Side-chain substitutions in a minibinder against an Spx/MgsR family regulator

The target is an Spx/MgsR family RNA polymerase-binding regulatory protein from Larsenimonas rhizosphaerae: MFTFLGLSTCDTCRKARRWLDNAGIDYQVIDVRKDTVSAERRRSLLEQVGPATLINRRSTTWRNLSESERQSLENDQGLDAADHLLESSPSLMKRPILMASDKVVMVGFDATRYQQLINDSGDAPTA

The starting design is a 66-residue minibinder: SLEELMDELDRLMDIKRKIRSRYNAAARKYPGDKEMLAYLKGRYLFYSGLVAGLDFIVDEEIKRQQ

Predicted complex (target, then binder):
């Protein structure tokens, strides 16, 4: 069973969900803005992928951050800074994120990498 | 707006996904209930068409705004 973290207004998330649906893959959905991402899950994501990877630097929310806020994410104290920013601004979270049993298996979307993941997992799609 | 279209598409994709889940569960528990399975498959195909149509509109709107 996969869990998909995304955002309904994210085009990359739309493309990833389109791929998953066309492949017949079962998954659960968490919307990082509309649903609550627990503090435990947020910390786990940060530990698994790192604050530099987890923060979406292409978002409007990122562009609206102060220079001080952006700089805090580049320091070795970045895990706590990222946790705080993601709590207050969930749309900063990189998406989509695909997880298998709480383990991050993909960040972002790439159809070739998604196909390889499904091939390796033995969850063959149905036609 | 584009945001509203994408929100609606996301909602339709959730409905479609949930119908497939219901079909799979029903196929396991009640494989002989062909009327129920045919109904769920019909609903899945209907929402698949709605999703495909709205997905096309979203693609075109993104191109227009770029």
């Amino acid at each position: 069973m996969f869990t998909f973290l995304g955002l309904s207004t994210c085009d990359t998330c739309r493309k990833a969900r389109r791929w998953l649906d066309n492949a017949g893959i079962d998954y659960q959905v968490i919307d990082v803005r509309k649903d609550t991402v627990s503090a435990e899950r947020r910390r786990s994501l940060l530990e698994q992928v790192g604050p530099a990877t987890l923060i979406n630097r292409r978002s409007t929310t990122w562009r609206n951050l102060s220079e001080s806020e952006r700089q805090s994410l580049e320091n070795d104290q970045g895990l706590d800074a990222a946790d705080h920013l993601l709590e207050s601004s969930p749309s900063l979270m990189k998406r989509p994120i695909l997880m298998a049993s709480d383990k991050v298996v993909m960040v972002g979307f790439d159809a070739t990498r998604y196909q390889q993941l499904i091939n390796d997992s033995g969850d063959a799609p149905t036609a | 707006s584009l945001e509203e279209l994408m929100d609606e598409l996301d909602r339709l994709m959730d409905i479609k996904r949930k119908i497939r889940s219901r079909y799979n569960a029903a196929a396991r528990k009640y494989p002989g209930d062909k009327e129920m399975l045919a109904y769920l498959k019909g609903r899945y195909l209907f929402y698949s068409g709605l999703v495909a149509g709205l997905d096309f509109i979203v693609d075109e709107e993104i191109k227009r705004q770029q």

The site centers on a target helix bearing Asp11, Arg14, Arg17, Arg18 and Asp21. On one side lies the loop containing Ser8, Thr9 and Cys10; on the other, residues Gly24 to Asp26 lead into a strand containing Tyr27 and Val29. The binder meets this surface with two helices.

All structures and binding effects here are predictions drawn from modelled interfaces, not measurements. Each design is compared with its parent, the best sequence up to that point, and substitutions always refer to the binder.

Asp7Glu + Lys16Arg is predicted to improve binding over the starting design. On the first helix, Asp7 hydrogen-bonds to target Ser8 and pairs with target Lys34, whereas the longer Glu7 rests against target Thr9 and pairs with Arg33. Lys16 only grazes target Asp21, but Arg16 lies against it and forms a salt bridge. Either change could supply the gain, and both pass into the new parent.

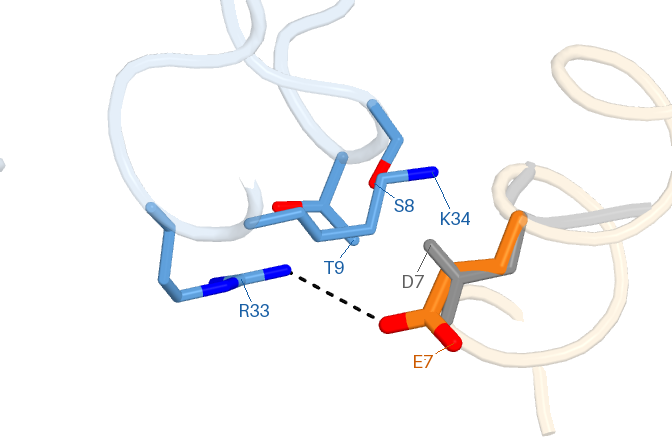
Asp7Glu near target Ser8, Thr9, Arg33 and Lys34, with the old side chain gray, the new one orange and target residues blue. The close-ups each come from a single predicted structure, whose polar contacts are dashed; the text follows the consensus of the predictions, so the two can differ.

With Leu9His + Asp14Ala, the binder is expected to bind far worse. His9 still meets target Arg14, as leucine does, but Ala14 cannot keep the salt bridge to target Arg17. Binder Glu7 also loses target Arg33. Removing a carboxylate from beside an arginine is a plausible cause, although the histidine may contribute.

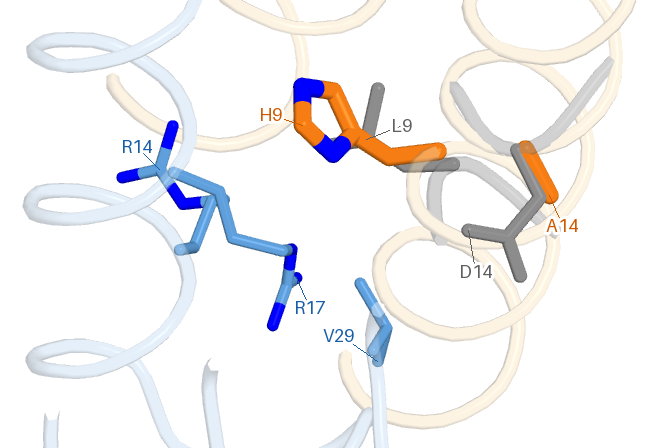
Leu9His + Asp14Ala with target Arg14, Arg17 and Val29.

Glu60Ala leaves predicted binding essentially unchanged. Neither side chain at this second-helix position makes a lasting contact with the target, so there is little to gain or lose. The parent is retained.

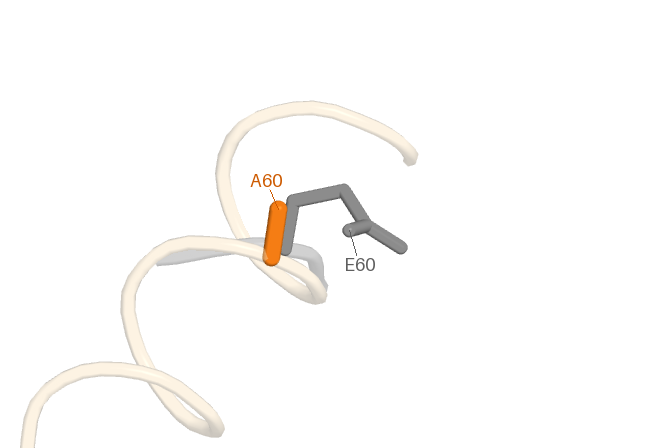
Glu60Ala, with no target residue near enough to be drawn.

Met6Gln makes the modelled binder hold the target less tightly. Met6, on the first helix, lies across target Thr9, Cys10 and Asp11, while glutamine reaches only Thr9. The side chains are similar in length, which suggests that this patch suits a flexible, nonpolar thioether better than an amide.

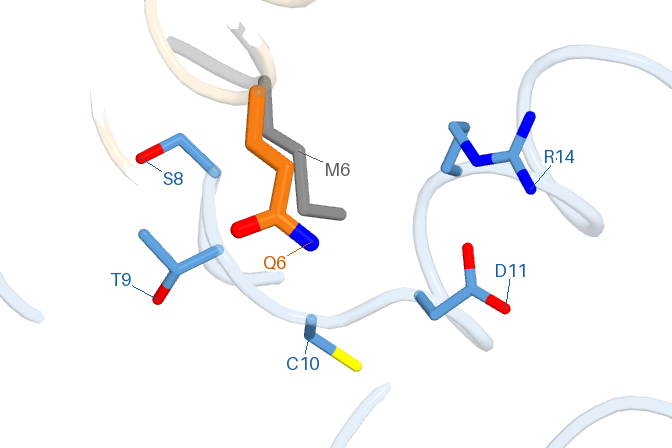
Met6Gln beside target Ser8, Thr9, Cys10, Asp11 and Arg14.

The Met13Ser design looks like a step backward in predicted binding. Met13, also on the first helix, packs against target Arg17, whereas the short serine merely brushes Arg17 and Asp21. Binder Glu7 also loses its contacts with target Thr9 and Arg33. An arginine offers a hydrocarbon stem as well as a charge, and methionine probably helps by covering part of that side chain.

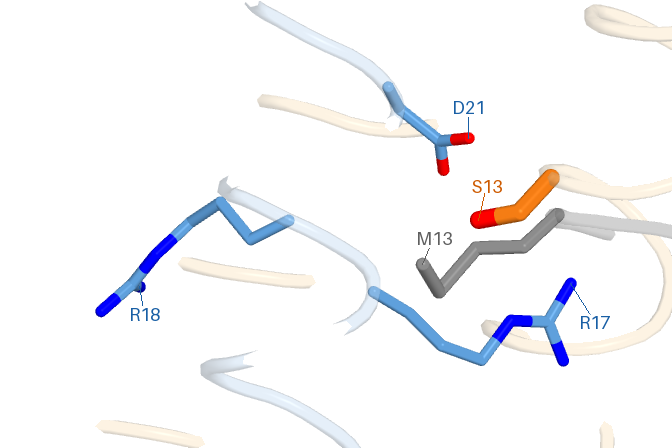
Met13Ser facing target Arg17, Arg18 and Asp21.

Against the parent, Glu3Tyr + Met13Glu is computed to be far worse. Tyr3 keeps the contact that Glu3 makes with target Thr9. Glu13, however, gives up the packing on target Arg17 and brings a negative charge close to target Asp21. Lost packing and repulsion may compound, though a cost from the tyrosine cannot be excluded.

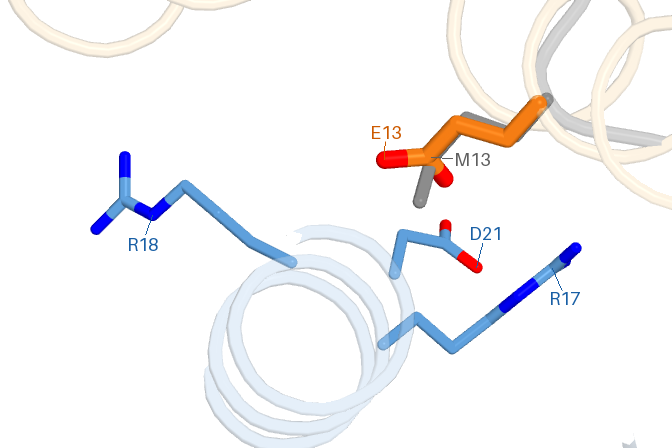
Met13Glu facing target Arg17, Arg18 and Asp21.

With Val58Gln, predicted binding deteriorates. Like valine, glutamine at this second-helix position packs on target Arg14, and it adds a hydrogen bond to target Asp11. Yet binder Met6 loses its contacts with target Cys10 and Asp11. The new hydrogen bond apparently does not repay the disturbance to neighboring packing.

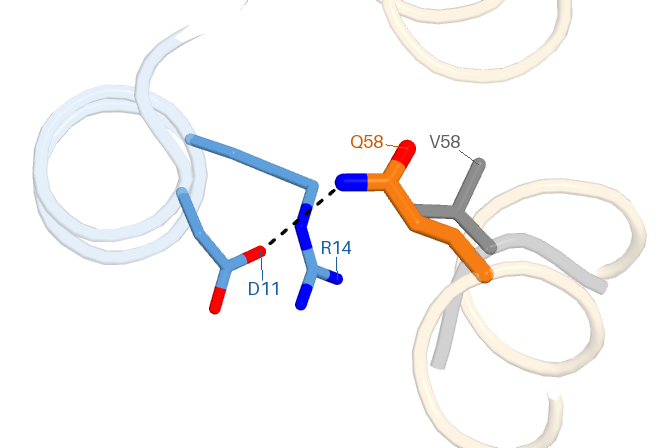
Val58Gln beside target Asp11 and Arg14.

Carrying Met6Leu + Leu9Phe + Asp59Glu, the binder is expected to bind worse. Leu6 keeps target Thr9 and Asp11 but exchanges Cys10 for Arg14, and Phe9 stays against target Arg14. On the second helix, Asp59 pairs with target Arg14 and Arg18, while Glu59 here pairs only with Arg14. Binder Ile62 also leaves target Asp11. The loss cannot be assigned to any one substitution.

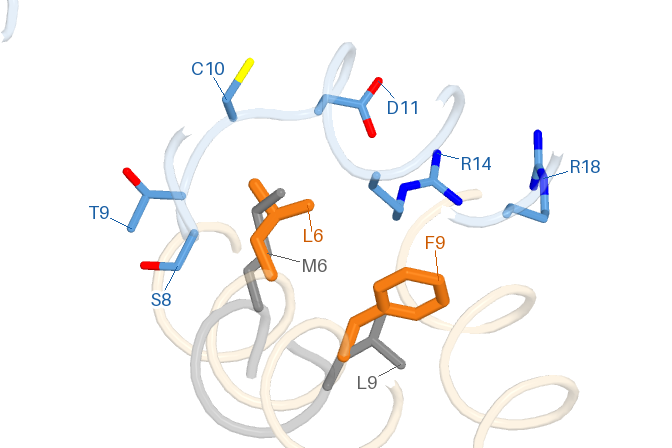
Met6Leu + Leu9Phe with target Ser8, Thr9, Cys10, Asp11, Arg14 and Arg18.

Asp10Ser strengthens predicted binding. Asp10, on the first helix, forms a salt bridge with target Arg17 but also sits near the like charge of target Asp31. Serine keeps the packing on target Ser8 and hydrogen-bonds to Arg17, and binder Met6 gains contact with target Arg14. Relief of repulsion seems to outweigh the lost ion pairs, which include that of binder Glu7 with target Arg33. This design becomes the parent.

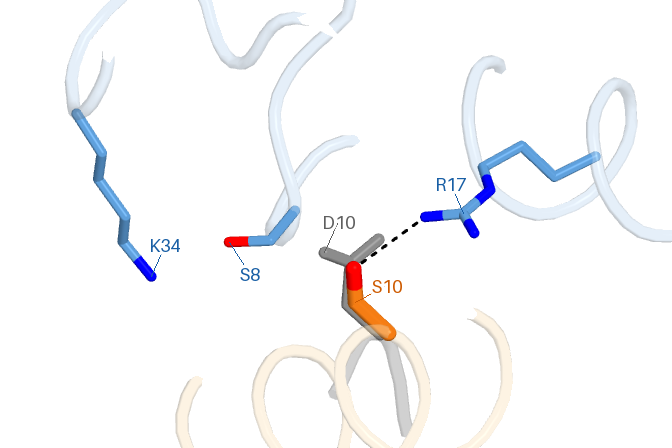
Asp10Ser among target Ser8, Arg17 and Lys34.

Met6Asp + Met13Arg + Arg17Trp is predicted to loosen the binder's hold greatly, and the model finds no reliable placement for it. In the parent, the methionines cover the target's Thr9 to Asp11 patch and its Arg17, while binder Arg17 lies on target Tyr27. Charging both methionine positions could set like charges against target Asp11 and Arg17, and tryptophan adds bulk, but these explanations remain conjecture.

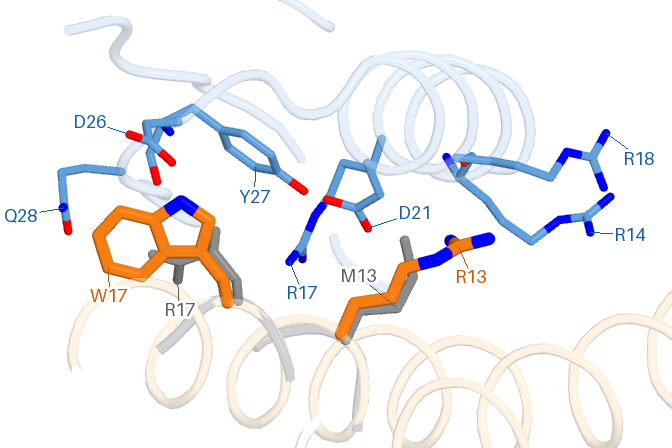
Arg17Trp + Met13Arg laid onto the parent's pose, near target Arg14, Arg17, Asp21 and Tyr27.

Leu9Asn looks like an even trade in predicted binding. Leucine packs on target Arg14, whereas asparagine scarcely reaches it, and binder Met6 loses its contact with that arginine too. Close packing from position 9 therefore seems dispensable. The parent keeps Leu9.

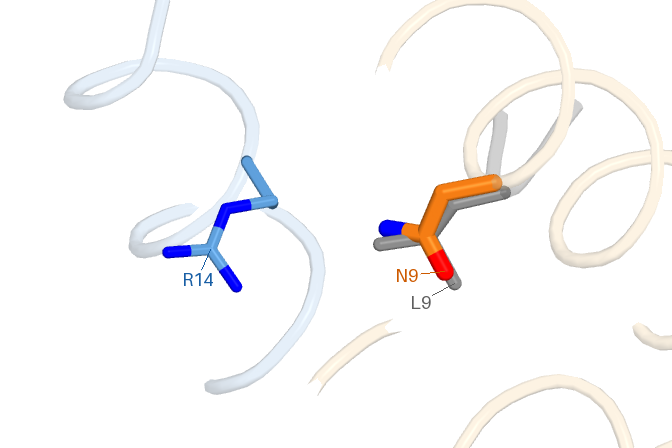
Leu9Asn beside target Arg14.

Relative to the Ser10 parent, Met13Ser is again computed to be worse. Serine makes only glancing contact with target Arg17, and the salt bridge from binder Arg16 to target Asp21 disappears. The same result in two backgrounds supports a need for methionine's long, nonpolar reach.

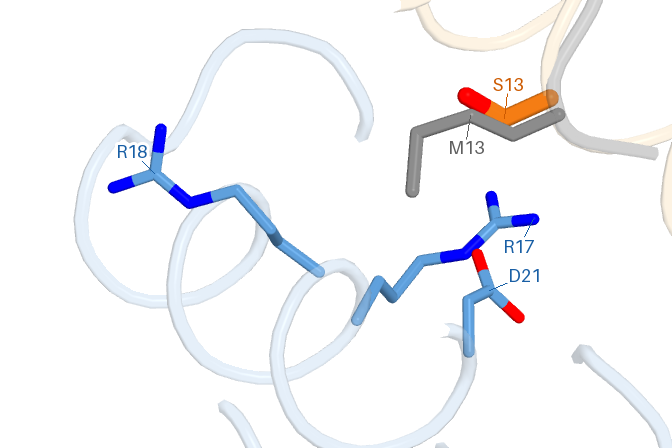
Met13Ser with target Arg17, Arg18 and Asp21.

With Asp14Glu + Arg17Ser, predicted binding deteriorates sharply. Glu14 preserves the salt bridge to target Arg17, although binder Ser10 loses its hydrogen bond to that residue. Binder Arg17 both packs on target Tyr27 and hydrogen-bonds to its backbone, while serine hardly reaches it. Uncovering the tyrosine is a likely cost, but the longer acid at position 14 may share responsibility.

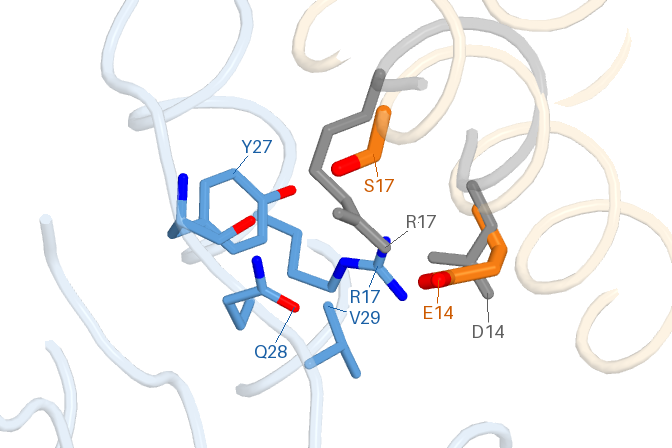
Arg17Ser + Asp14Glu near target Arg17, Tyr27, Gln28 and Val29.

With Glu3Gln + Arg16Asn + Arg20Met in place, the binder is expected to bind far worse, and its position on the target becomes uncertain. In the parent, Glu3 touches target Thr9, Arg16 pairs with target Asp21, and Arg20 packs on target Gly24 and hydrogen-bonds to its backbone. Removing both arginines plausibly deprives the acidic end of the site of its positive partners.

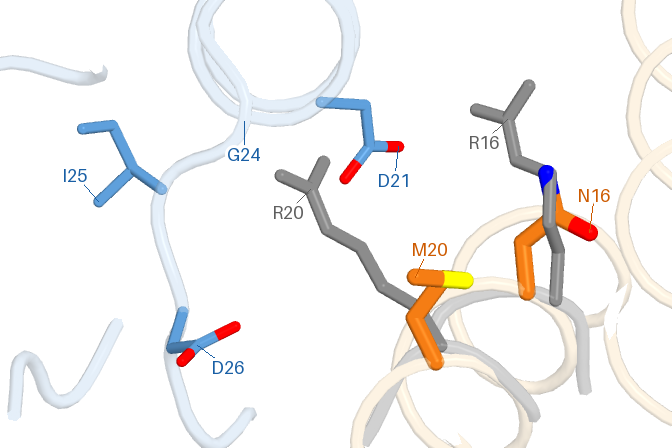
Arg20Met + Arg16Asn laid onto the parent's pose, near target Asp21, Gly24, Ile25 and Asp26.

Arg17Val + Leu50Lys + Asp59Glu strengthens predicted binding. Valine gives up the backbone hydrogen bond to target Tyr27 but still packs on that residue, and it removes a positive charge from beside target Arg17. Position 50 has no persistent target contact before or after, and Glu59 pairs with target Arg14 and Arg18 just as Asp59 does.

Farther along the first helix, binder Arg20 gains a salt bridge to target Asp21 and a hydrogen bond to the Ile25 backbone, and binder Asn24 bonds to target Asp26. Binder Met6 loses target Arg14, and binder Ser10 loses target Arg17. Shedding repulsion while keeping the tyrosine covered is a reasonable explanation, but no design isolates the valine. All three substitutions enter the new parent.

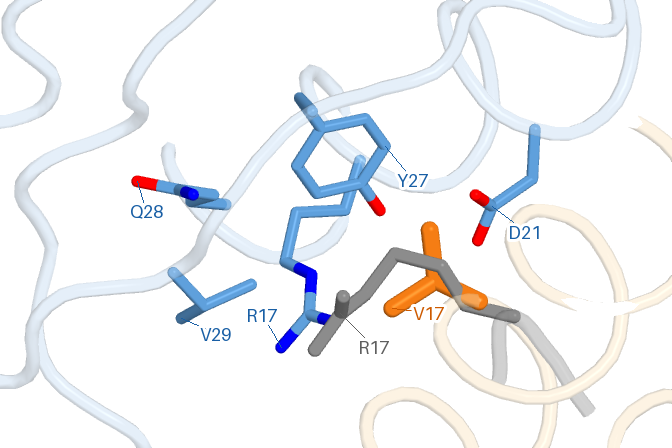
Arg17Val near target Arg17, Asp21, Tyr27 and Val29.

Glu3Leu + Arg16Met makes the modelled binder hold on less tightly. Leu3 still touches target Thr9, and Met16 still packs on target Asp21 but cannot form arginine's salt bridge. Target Arg18 gains packing from binder Met13, Val51 and Asp55 while losing its ion pair with binder Glu59. The extra packing does not appear to compensate for the lost charge pairing.

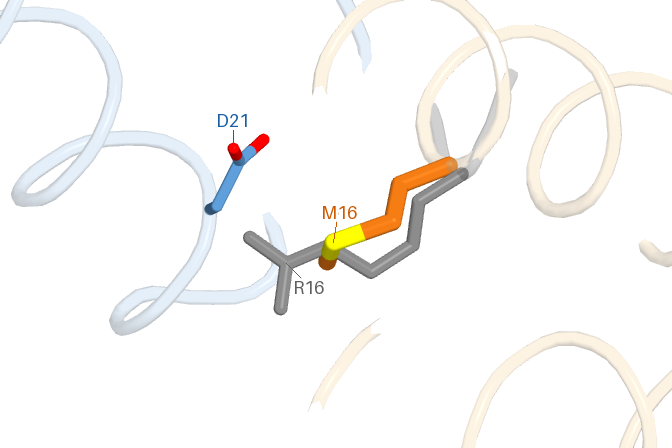
Arg16Met beside target Asp21.

The Glu3Asp + Leu9Met + Asp55Trp design looks like a large step backward in predicted binding, with no dependable model of the complex. The first two changes are chemically conservative, at positions facing target Thr9 and Arg14. The third puts a bulky, neutral ring in place of the second-helix carboxylate that bridges target Arg14 and Arg18, making it the likeliest cause, though an unproven one.

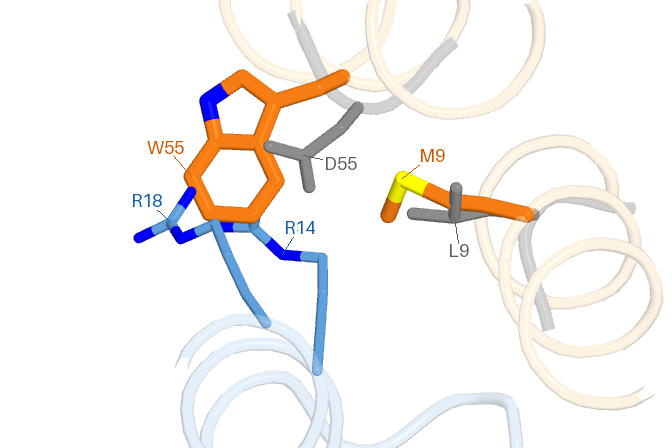
Asp55Trp + Leu9Met laid onto the parent's pose, near target Arg14 and Arg18.

Compared with the parent, Ser10Phe + Asp14His + Arg20Met is computed to be far worse, and its binding geometry is unresolved. Phenylalanine may crowd target Ser8, and histidine removes the acid that pairs with target Arg17. Methionine cannot reproduce the bonds from binder Arg20 to target Asp21, Asp26 and the Ile25 backbone. Any of these could matter.

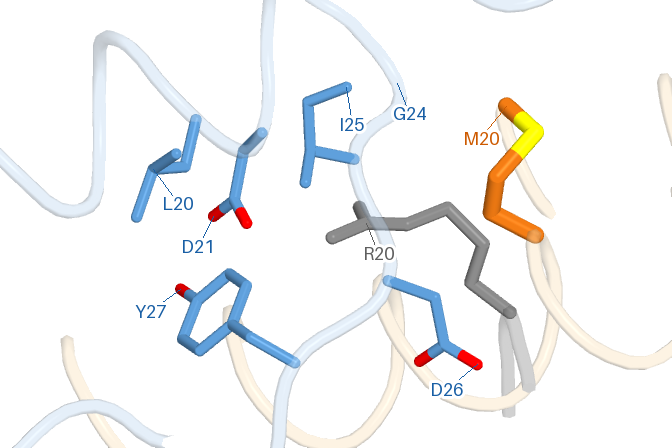
Arg20Met near target Asp21, Gly24, Ile25 and Asp26.

With Glu3Gln + Asp55Pro, predicted binding falls steeply, and the binder cannot be placed with confidence. Glutamine is a mild change at the contact with target Thr9. Proline removes the charge that pairs with target Arg14 and Arg18 and, lacking a backbone amide hydrogen, may distort the second helix. The parent is retained.

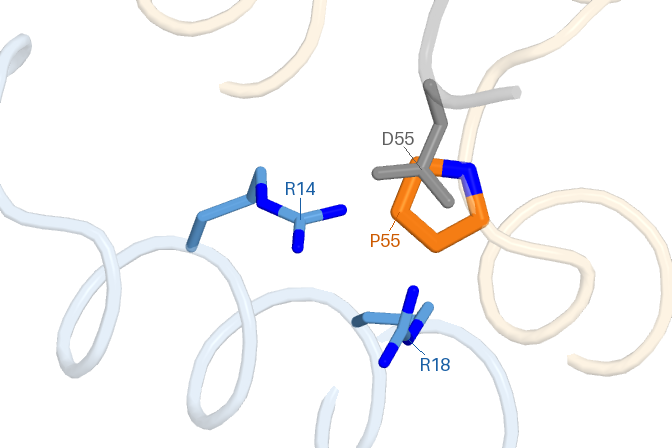
Asp55Pro laid onto the parent's pose, near target Arg14 and Arg18.

The best design overall carries Asp7Glu + Asp10Ser + Lys16Arg + Arg17Val + Leu50Lys + Asp59Glu. It is predicted to bind far better than the starting design, with a confidently modelled interface: SLEELMEELSRLMDIRVKIRSRYNAAARKYPGDKEMLAYLKGRYLFYSGKVAGLDFIVEEEIKRQQ

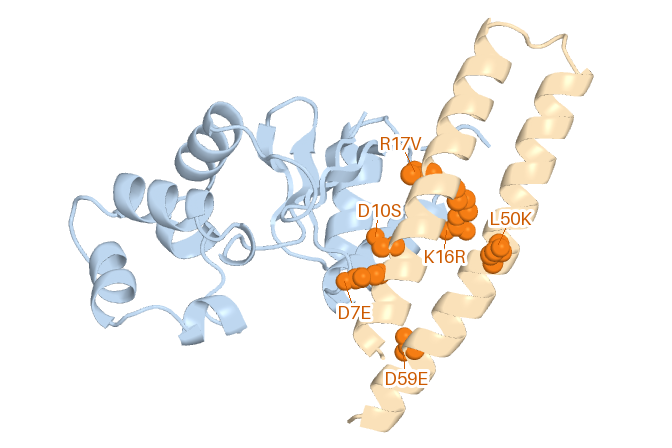
The final complex, with the target pale blue, the binder pale orange and side chains that differ from the start as orange spheres.

For this target, the predictions favor a binder that matches charge locally. Acids at binder positions 55 and 59 meet target Arg14 and Arg18, and binder Asp14 meets target Arg17. Arginines at binder positions 16 and 20 serve the acidic end formed by target Asp21 and Asp26, assisted by binder Asn24. Support for these pairings comes from designs with several substitutions, so their individual worth is uncertain.

The predictions also favor nonpolar packing among the charges: binder Met6 over target Thr9 to Asp11, Met13 against target Arg17, Val58 against target Arg14 and, less certainly, Val17 on target Tyr27. Binder position 10 does better with a small, neutral serine than with aspartate, while position 9 tolerates asparagine and position 60 tolerates alanine.

What they discourage is polar replacement at binder positions 6, 13 and 58, like charges near target Asp21, Asp31 or Arg17, and probably bulk or proline at binder position 55. A new hydrogen bond or salt bridge appears worthwhile only if it spares the neighboring packing and brings no repulsion with it.